Biochemist: What surface does this minibinder cover on its target, an ANTAR domain-containing protein from Citricoccus?

Target: MTETEQGTTNEWLYDLLLDSPDLQAFLDEFTTALHDGLSTNPGVLWCSVTVLRQKRAATMASSADWVNDLDIKQYELGDGPCLTAAAEVVPQYIPDCASDEQWPAFSSLAAEAGVSSILAFPFDLAGEASGCFNIYFSDHQSYDDLSRHEMESILGIASKGLRLAVRLAAHEETQSDLDAALRSRTSIDLAVGIIMGQNRCSQDEAFKILTEVSSHRNIKVRDLAASLVGQVGQAPTETHFDR

Starting binder: MPEEIRELQAMWDPDIARDVANLYYGAVELRRLSRTSSSPMQRRALWLLYKMFLKALRWARRAAERLNA

This is the structural model for those sequences.
Amino acid sequence: MTETEQGTTNEWLYDLLLDSPDLQAFLDEFTTALHDGLSTNPGVLWCSVTVLRQKRAATMASSADWVNDLDIKQYELGDGPCLTAAAEVVPQYIPDCASDEQWPAFSSLAAEAGVSSILAFPFDLAGEASGCFNIYFSDHQSYDDLSRHEMESILGIASKGLRLAVRLAAHEETQSDLDAALRSRTSIDLAVGIIMGQNRCSQDEAFKILTEVSSHRNIKVRDLAASLVGQVGQAPTETHFDR
Amino acid sequence: MPEEIRELQAMWDPDIARDVANLYYGAVELRRLSRTSSSPMQRRALWLLYKMFLKALRWARRAAERLNA
């Protein structure tokens, strides 16, 4: 089962997004704000945000479904402006997708989708991840060296907001995981319930009893709890606790 | 830097506190540039980003309050 472990590298980010409604809302509003703020005319500019970790890439947010679909095509090709920008930590620019020689396979797909030019802007993100803003233009209008530099300046500033948002979400998720591990509904919870019923004591008192027996017998709490649950209704306390 | 931002920084570890400060100073610069840039595209984008930075700072405060409650 070797591929599953490697294939789950990006699952932590998807799990983070699913477990943090605040991050999802922030990213959706952020990509919408970039789309609206950078667009000189509706329908000529779209954007997405890529996260890259351990050489795996996924789209965190996009201003349209077709943009997300185009991003996925780059990831499947394994080459393109976003992946190159992140790897080299240098912005990448395709001035004309129809005649691009840098990434002809991806640029051809982008041109078929109506994309004329592309800016990929890399930035650092939390957790040994990196990010990339992808800016897709459907025309060549207003895009020149001065406009590009202005946009890169804006994207550089914008990346600070994304980094904070991801750090906040990851920090909240780490605290939630720790709390869940300490209070999981598992065999431990069931064993505590059994002890509560047998000794007519509180949940806290029952948990203390379980941990004290575990310590005294040098048996992991989880193993002791599993044994107790498996023997529900057994009379001899010694049978439960001698294992 | 306003007292509210220093208080927020103090609620976080050094890494997040640094990002909070960077966002605050970024927001100040974004607001200034949104009023002075000669490019209509840049003015609009900078204003929207300024508003998003304020949202990120408010989120940082809410998150700190939840963790310290």

Structural biologist: A helical surface, where the target's Phe26, Phe30, Ile154, Ile157, Leu164 and Leu168 form a hydrophobic strip bordered by Glu29, Arg163, Arg167 and Glu172. All structures and binding effects here are computed by a prediction model, not measured. In each contact I describe, the binder's residue comes first and its target partners follow.

Biochemist: What comes of glutamate in place of the binder's Asp19, phenylalanine in place of Leu48 and glycine in place of Ala60?

Structural biologist: Asp19, in the second helix, forms salt bridges with Arg163 and Arg167. In the third, Leu48 touches Ala33 and Asp36, and Ala60 meets Leu168. Predicted affinity falls. Glu19 bridges only to Arg163, Phe48 loses Asp36 and Gly60 hardly reaches Leu168, any of which may contribute.

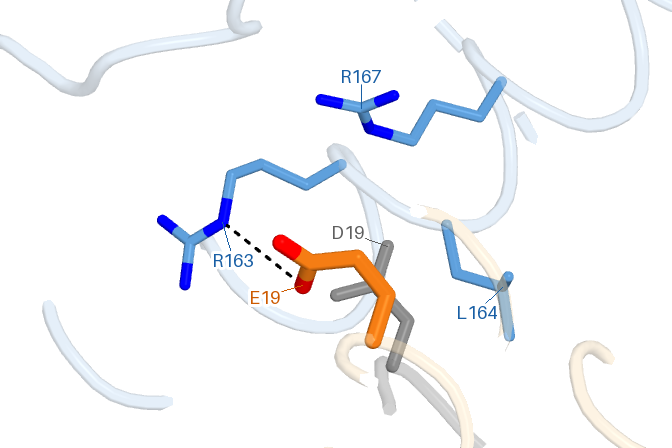
Glutamate in place of Asp19 beside Arg163, Leu164 and Arg167, with the old side chain gray, the new orange and target residues blue. These views use one predicted model apiece and draw its polar contacts as dashes; the description keeps to bonds found in a majority of the models.

Biochemist: And tryptophan in place of Asp19, leucine in place of Gln42 and isoleucine in place of Ala56?

Structural biologist: Asp19 pairs with the arginines, Gln42 touches Ile154, and Ala56 rests on Phe26. This is expected to be a weaker binder. Leu42 keeps Ile154 and Ile56 adds Gly161 and Leu164, but Trp19 forfeits the salt bridges, which probably outweighs the extra packing.

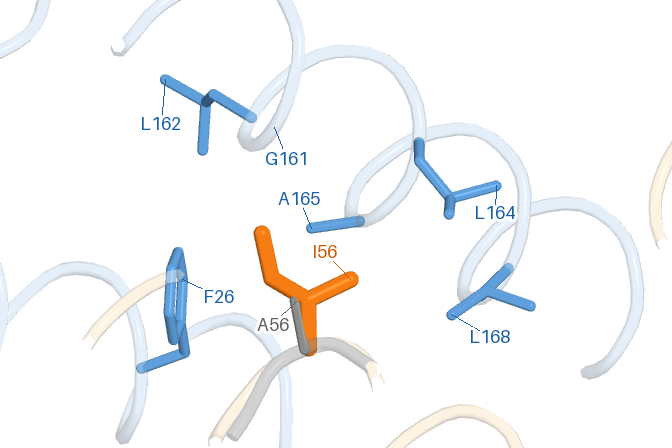
Isoleucine in place of Ala56, near the target's Phe26, Gly161 and Leu164.

Biochemist: What about proline in place of Leu46 and lysine in place of Phe53?

Structural biologist: Leu46 contacts Ile154, while Phe53 lies across Ile157, Ala158 and Gly161. The predicted loss is large. Pro46 still meets Ile154, and Lys53 hydrogen-bonds to Ile157's backbone but leaves Gly161. Trading a ring for a charge on this nonpolar surface is plausibly costly.

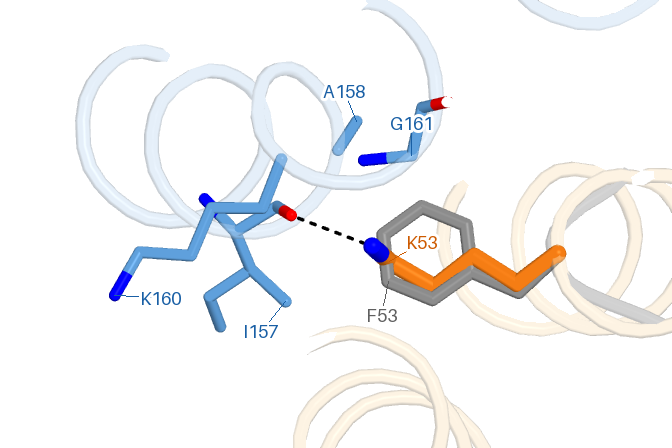
Lysine in place of Phe53 near the target's Ile157, Ala158 and Gly161, with the old binder overlaid on the new pose.

Biochemist: How about arginine in place of Leu23, phenylalanine in place of Leu30 and isoleucine in place of Phe53?

Structural biologist: The binder's Leu23 touches Lys160 and Leu164, and its Leu30 and Phe53 share Ile157. Predicted affinity drops sharply. The variant cannot be placed reliably on the target, so contacts offer no explanation.

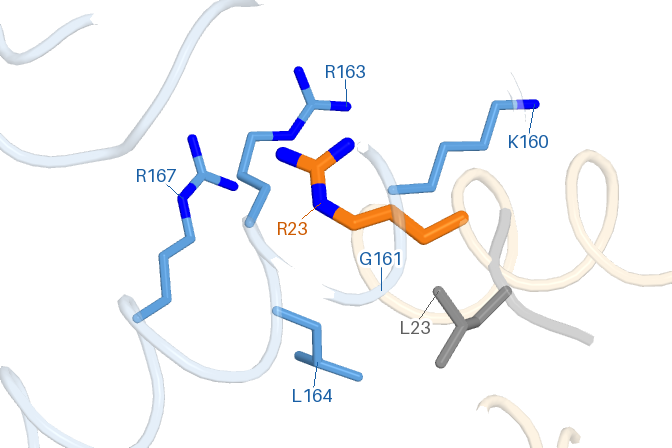
Arginine in place of Leu23, superimposed on the earlier pose near the target's Lys160, Arg163 and Leu164.

Biochemist: Suppose we have arginine in place of Asn22, valine in place of Arg44 and phenylalanine in place of Trp59?

Structural biologist: Asn22 and Arg44 only graze the target, whereas Trp59 spans its Asp22, Leu23, Phe26, Ala165, Leu168 and Ala169. Predicted affinity is much lower. Phe59 retains only Leu168, Val44 has no lasting partner, and Arg22 approaches the like-charged Arg163. Lost packing and repulsion are both likely contributors.

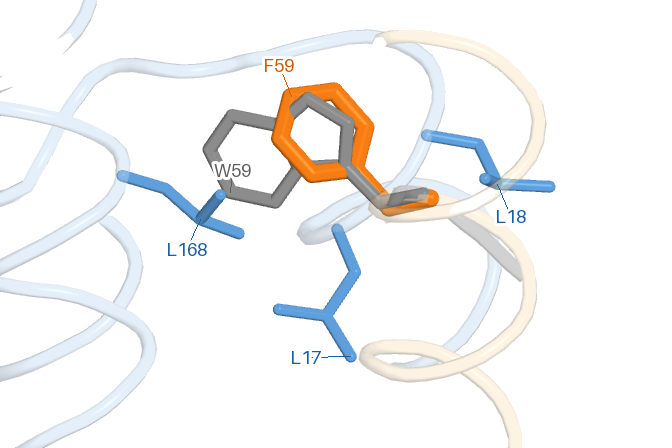
Phenylalanine in place of Trp59 near the target's Leu17, Leu18 and Leu168, with the old binder overlaid on the new pose.

Biochemist: What follows from asparagine in place of Leu48, tyrosine in place of Met52 and phenylalanine in place of Ala60?

Structural biologist: Leu48 meets Ala33 and Asp36; Met52 lies against Phe26, Glu29 and Phe30; Ala60 touches Leu168. The edits are predicted to destabilize the complex greatly. No dependable arrangement emerges, so crowding by the new rings is only a guess.

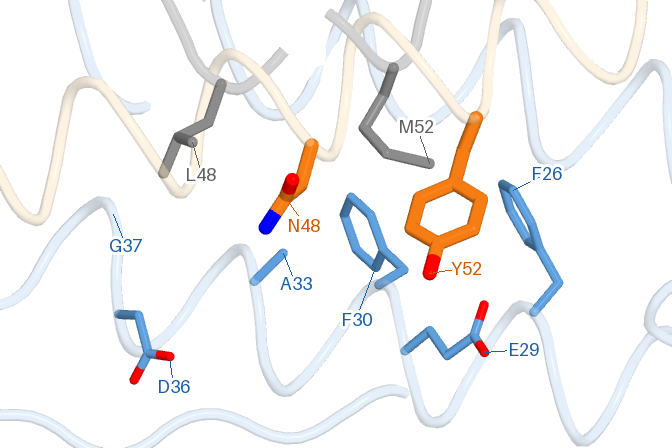
Tyrosine in place of Met52 and asparagine in place of Leu48, with the target's Phe26, Phe30, Ala33 and Asp36.

Biochemist: And glutamate in place of Ile16 with valine in place of Leu23?

Structural biologist: Ile16 leans on His171, and Leu23 on Lys160 and Leu164. Predicted affinity rises sharply, making this the best design so far, and both edits carry forward. Glu16 forms a salt bridge with Arg167, while Val23 keeps Leu164. The charge pairing may explain it, although neither edit is tested alone.

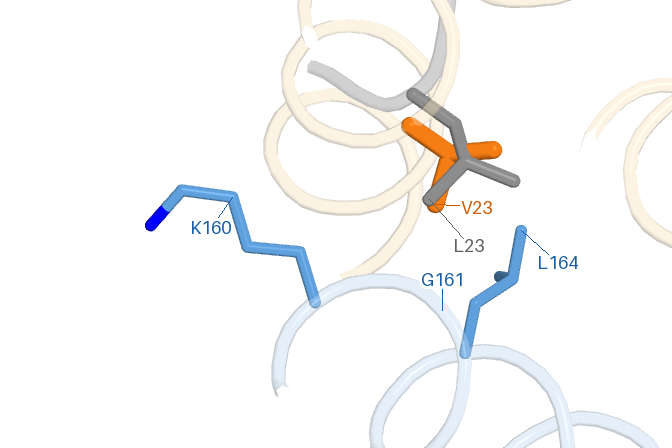
Valine in place of Leu23, beside the target's Lys160, Gly161 and Leu164.

Biochemist: What about methionine in place of Asp19, asparagine in place of Ala45 and tyrosine in place of Ala63?

Structural biologist: Asp19 still bridges the arginines, Ala45 sits against Gly37, and Ala63 skims Leu168. This is expected to be a much weaker binder. Tyr63 reaches His171 and Glu172, but Asn45 makes only glancing contact and Met19 cannot form salt bridges, a likely cost.

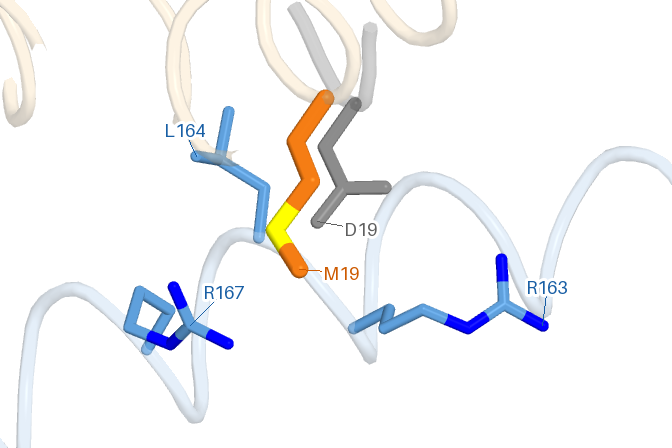
Methionine in place of Asp19, beside the target's Arg163, Leu164 and Arg167.

Biochemist: How do threonine in place of Glu16, serine in place of Leu46 and proline in place of Leu48 fare?

Structural biologist: Glu16 pairs with Arg167, Leu46 touches Ile154, and Leu48 meets Ala33. There is a predicted gain, and all three join the best design so far. Thr16 rests against Arg167 and hydrogen-bonds to His171, Ser46 nearly leaves Ile154, and Pro48 keeps Ala33. In the binder's loops, Asp13 gains a hydrogen bond to His171, and Ser39 to Glu150. These bonds may offset the lost salt bridge and proline's usual cost in a helix.

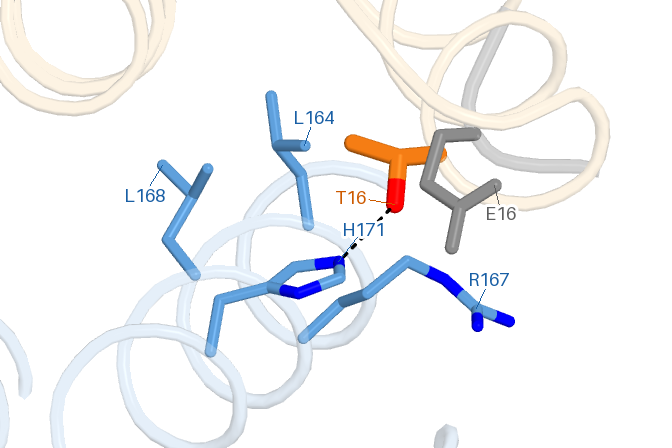
Threonine in place of Glu16, near the target's Arg167 and His171.

Biochemist: And tryptophan in place of Arg18 with arginine in place of Lys55?

Structural biologist: Arg18 sits near the like-charged Arg163 and Arg167, and Lys55 pairs with Glu29. Predicted affinity is essentially unchanged, and neither edit is kept. Trp18 finds no stable partner, while Arg55 preserves the salt bridge and touches Phe26. The repulsion at position 18 may matter little.

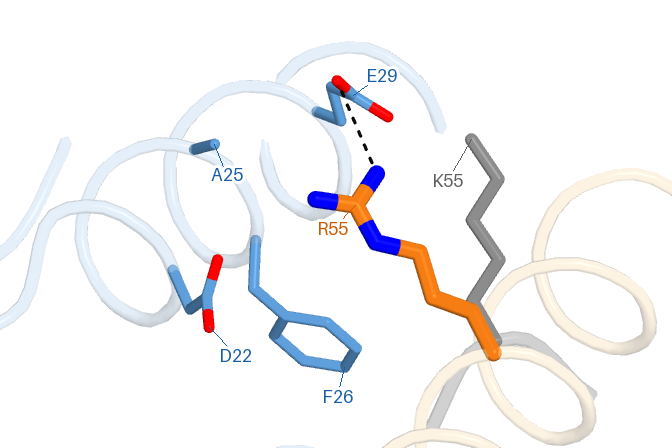
Arginine in place of Lys55, near the target's Phe26 and Glu29.

Biochemist: What happens with histidine in place of Asn22, lysine in place of Arg44 and tyrosine in place of Phe53?

Structural biologist: Asn22 now touches Lys160, Arg44 hydrogen-bonds to the target's backbone at Gly37 and Ser39, and Phe53's reach includes Phe30 and Lys160. Predicted affinity is lower. His22 keeps Lys160, but Lys44 loses those bonds. Tyr53 bonds to the backbone of Ile157, Ala158 and Gly161 while leaving Phe30 and Lys160. Its hydroxyl perhaps fails to repay these losses.

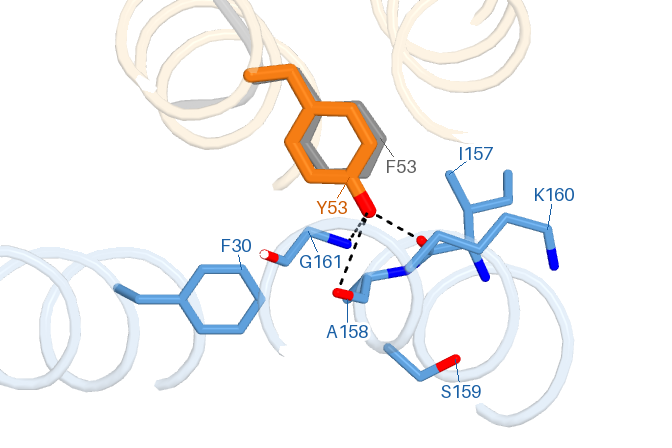
Tyrosine in place of Phe53, among the target's Phe30, Ile157, Ala158 and Gly161.

Biochemist: What about lysine in place of Asp19 and valine in place of Phe53?

Structural biologist: Asp19 holds the arginines, and Phe53 fills the space between Phe30 and Ile157. Predicted affinity falls steeply. The binder shifts, Lys19 brings positive charge beside Arg167, and Val53 reaches only Ala158. Repulsion and an underfilled pocket probably combine.

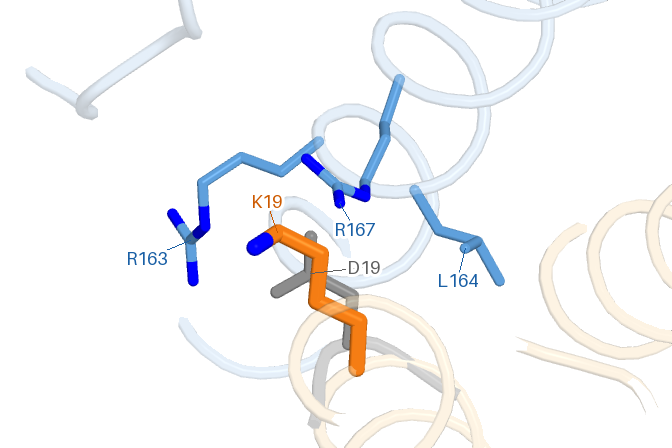
Lysine in place of Asp19, beside the target's Arg163, Leu164 and Arg167.

Biochemist: And glutamate in place of Asp15, valine in place of Leu30 and arginine in place of Lys55?

Structural biologist: Asp15 brushes Arg167, Leu30 covers Ile157, and Lys55 pairs with Glu29. The trial gives a predicted loss. Glu15 gains a salt bridge to Arg167, and Val30 and Arg55 keep their partners, though Phe53 loses Lys160. The contacts do not clearly explain the result.

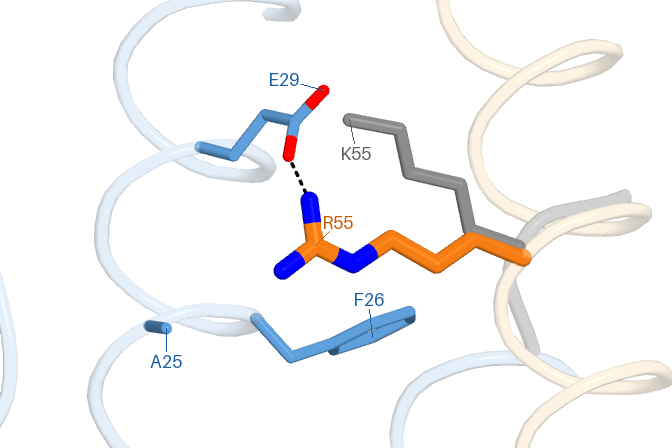
Arginine in place of Lys55, with the target's Ala25, Phe26 and Glu29.

Biochemist: How about leucine in place of Trp12, alanine in place of Val20 and alanine in place of Gly26?

Structural biologist: Trp12, in a loop, touches Leu168 and His171; Val20 meets Leu164; Gly26 grazes Ile157. Predicted affinity holds about level, and the edits are not retained. Leu12 disengages, Ala20 keeps Leu164, and Ala26 stays marginal. Trp12 may be dispensable, or a new salt bridge from Asp15 to Arg167 may compensate.

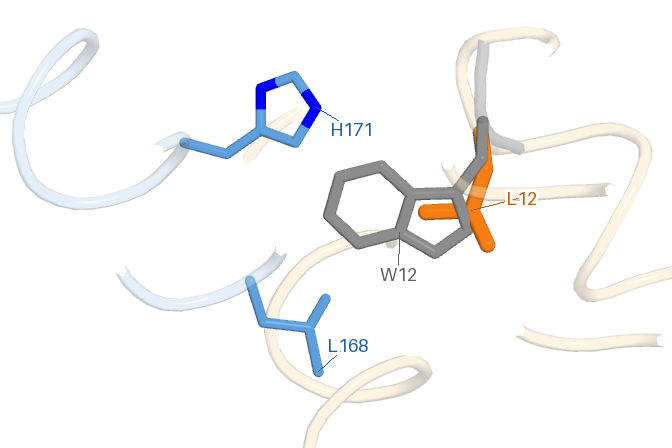
Leucine in place of Trp12, near the target's Leu168 and His171.

Biochemist: What comes of serine in place of Asp13, serine in place of Arg18 and tryptophan in place of Leu49?

Structural biologist: Asp13 bonds to His171, Arg18 neighbours the arginines, and Leu49 nestles against Phe30, Leu34 and Ala158. Together the edits are predicted to destabilize the complex. Neither serine holds a contact. Trp49 adds Ala33, Ile154 and a hydrogen bond to Phe30's backbone, but Arg44 loses its backbone bonds, so the bulk may disturb the nearby fit.

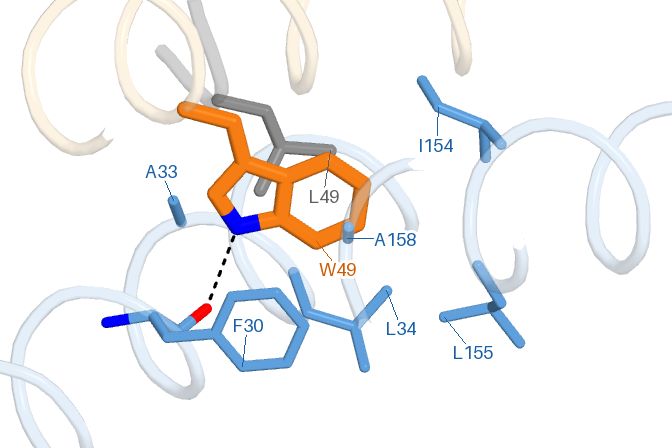
Tryptophan in place of Leu49, among the target's Phe30, Leu34, Ile154 and Ala158.

Biochemist: And asparagine in place of Ser39, arginine in place of Phe53 and isoleucine in place of Ala56?

Structural biologist: The binder's Ser39 bonds to Glu150, Phe53 occupies its pocket beside Phe30, and Ala56 touches Phe26. Predicted affinity falls. Asn39 keeps the bond and Ile56 adds Leu164, Ala165 and Leu168, but Arg53 contacts only Ile157. Losing the ring's packing is a likely cause.

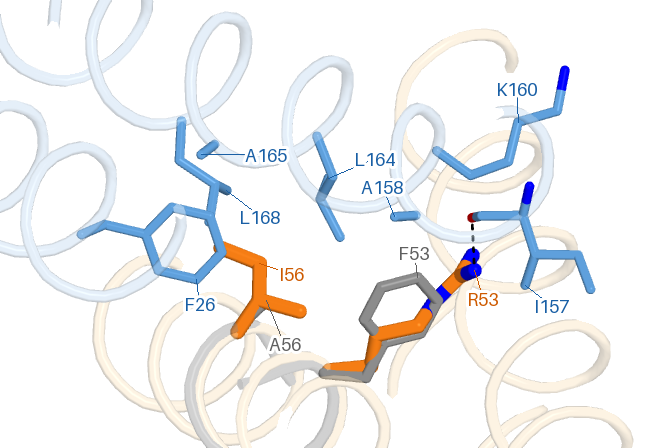
Arginine in place of Phe53 and isoleucine in place of Ala56, near the target's Phe26, Ile157, Leu164 and Leu168.

Biochemist: Which design ranks highest overall?

Structural biologist: The one carrying Thr16, Val23, Ser46 and Pro48, with a confidently modelled interface and far higher predicted affinity than the start: MPEEIRELQAMWDPDTARDVANVYYGAVELRRLSRTSSSPMQRRASWPLYKMFLKALRWARRAAERLNA

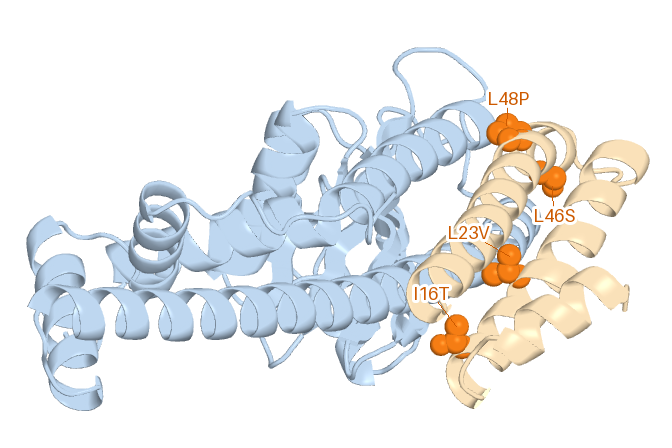
The final complex, with the target pale blue, the binder pale orange and side chains that differ from the start as orange spheres.

Biochemist: So what does this target want from a binder?

Structural biologist: The edits come in groups, so individual preferences are inferences. The predictions favor a hydrophobic face built around the binder's Phe53 and Trp59, supported by Leu30, Leu49 and Met52. Around it they favor aspartate at 19 for the target's arginines, a polar partner for Arg167 or His171 at 16 alongside valine at 23, arginine at 44 for backbone hydrogen bonds, and a positive charge at 55 facing Glu29. Positions 46 and 48 need not be leucine. The predictions argue against replacing Asp19 or Phe53, even with close relatives, shrinking Trp59, or adding positive charge beside the target's arginines.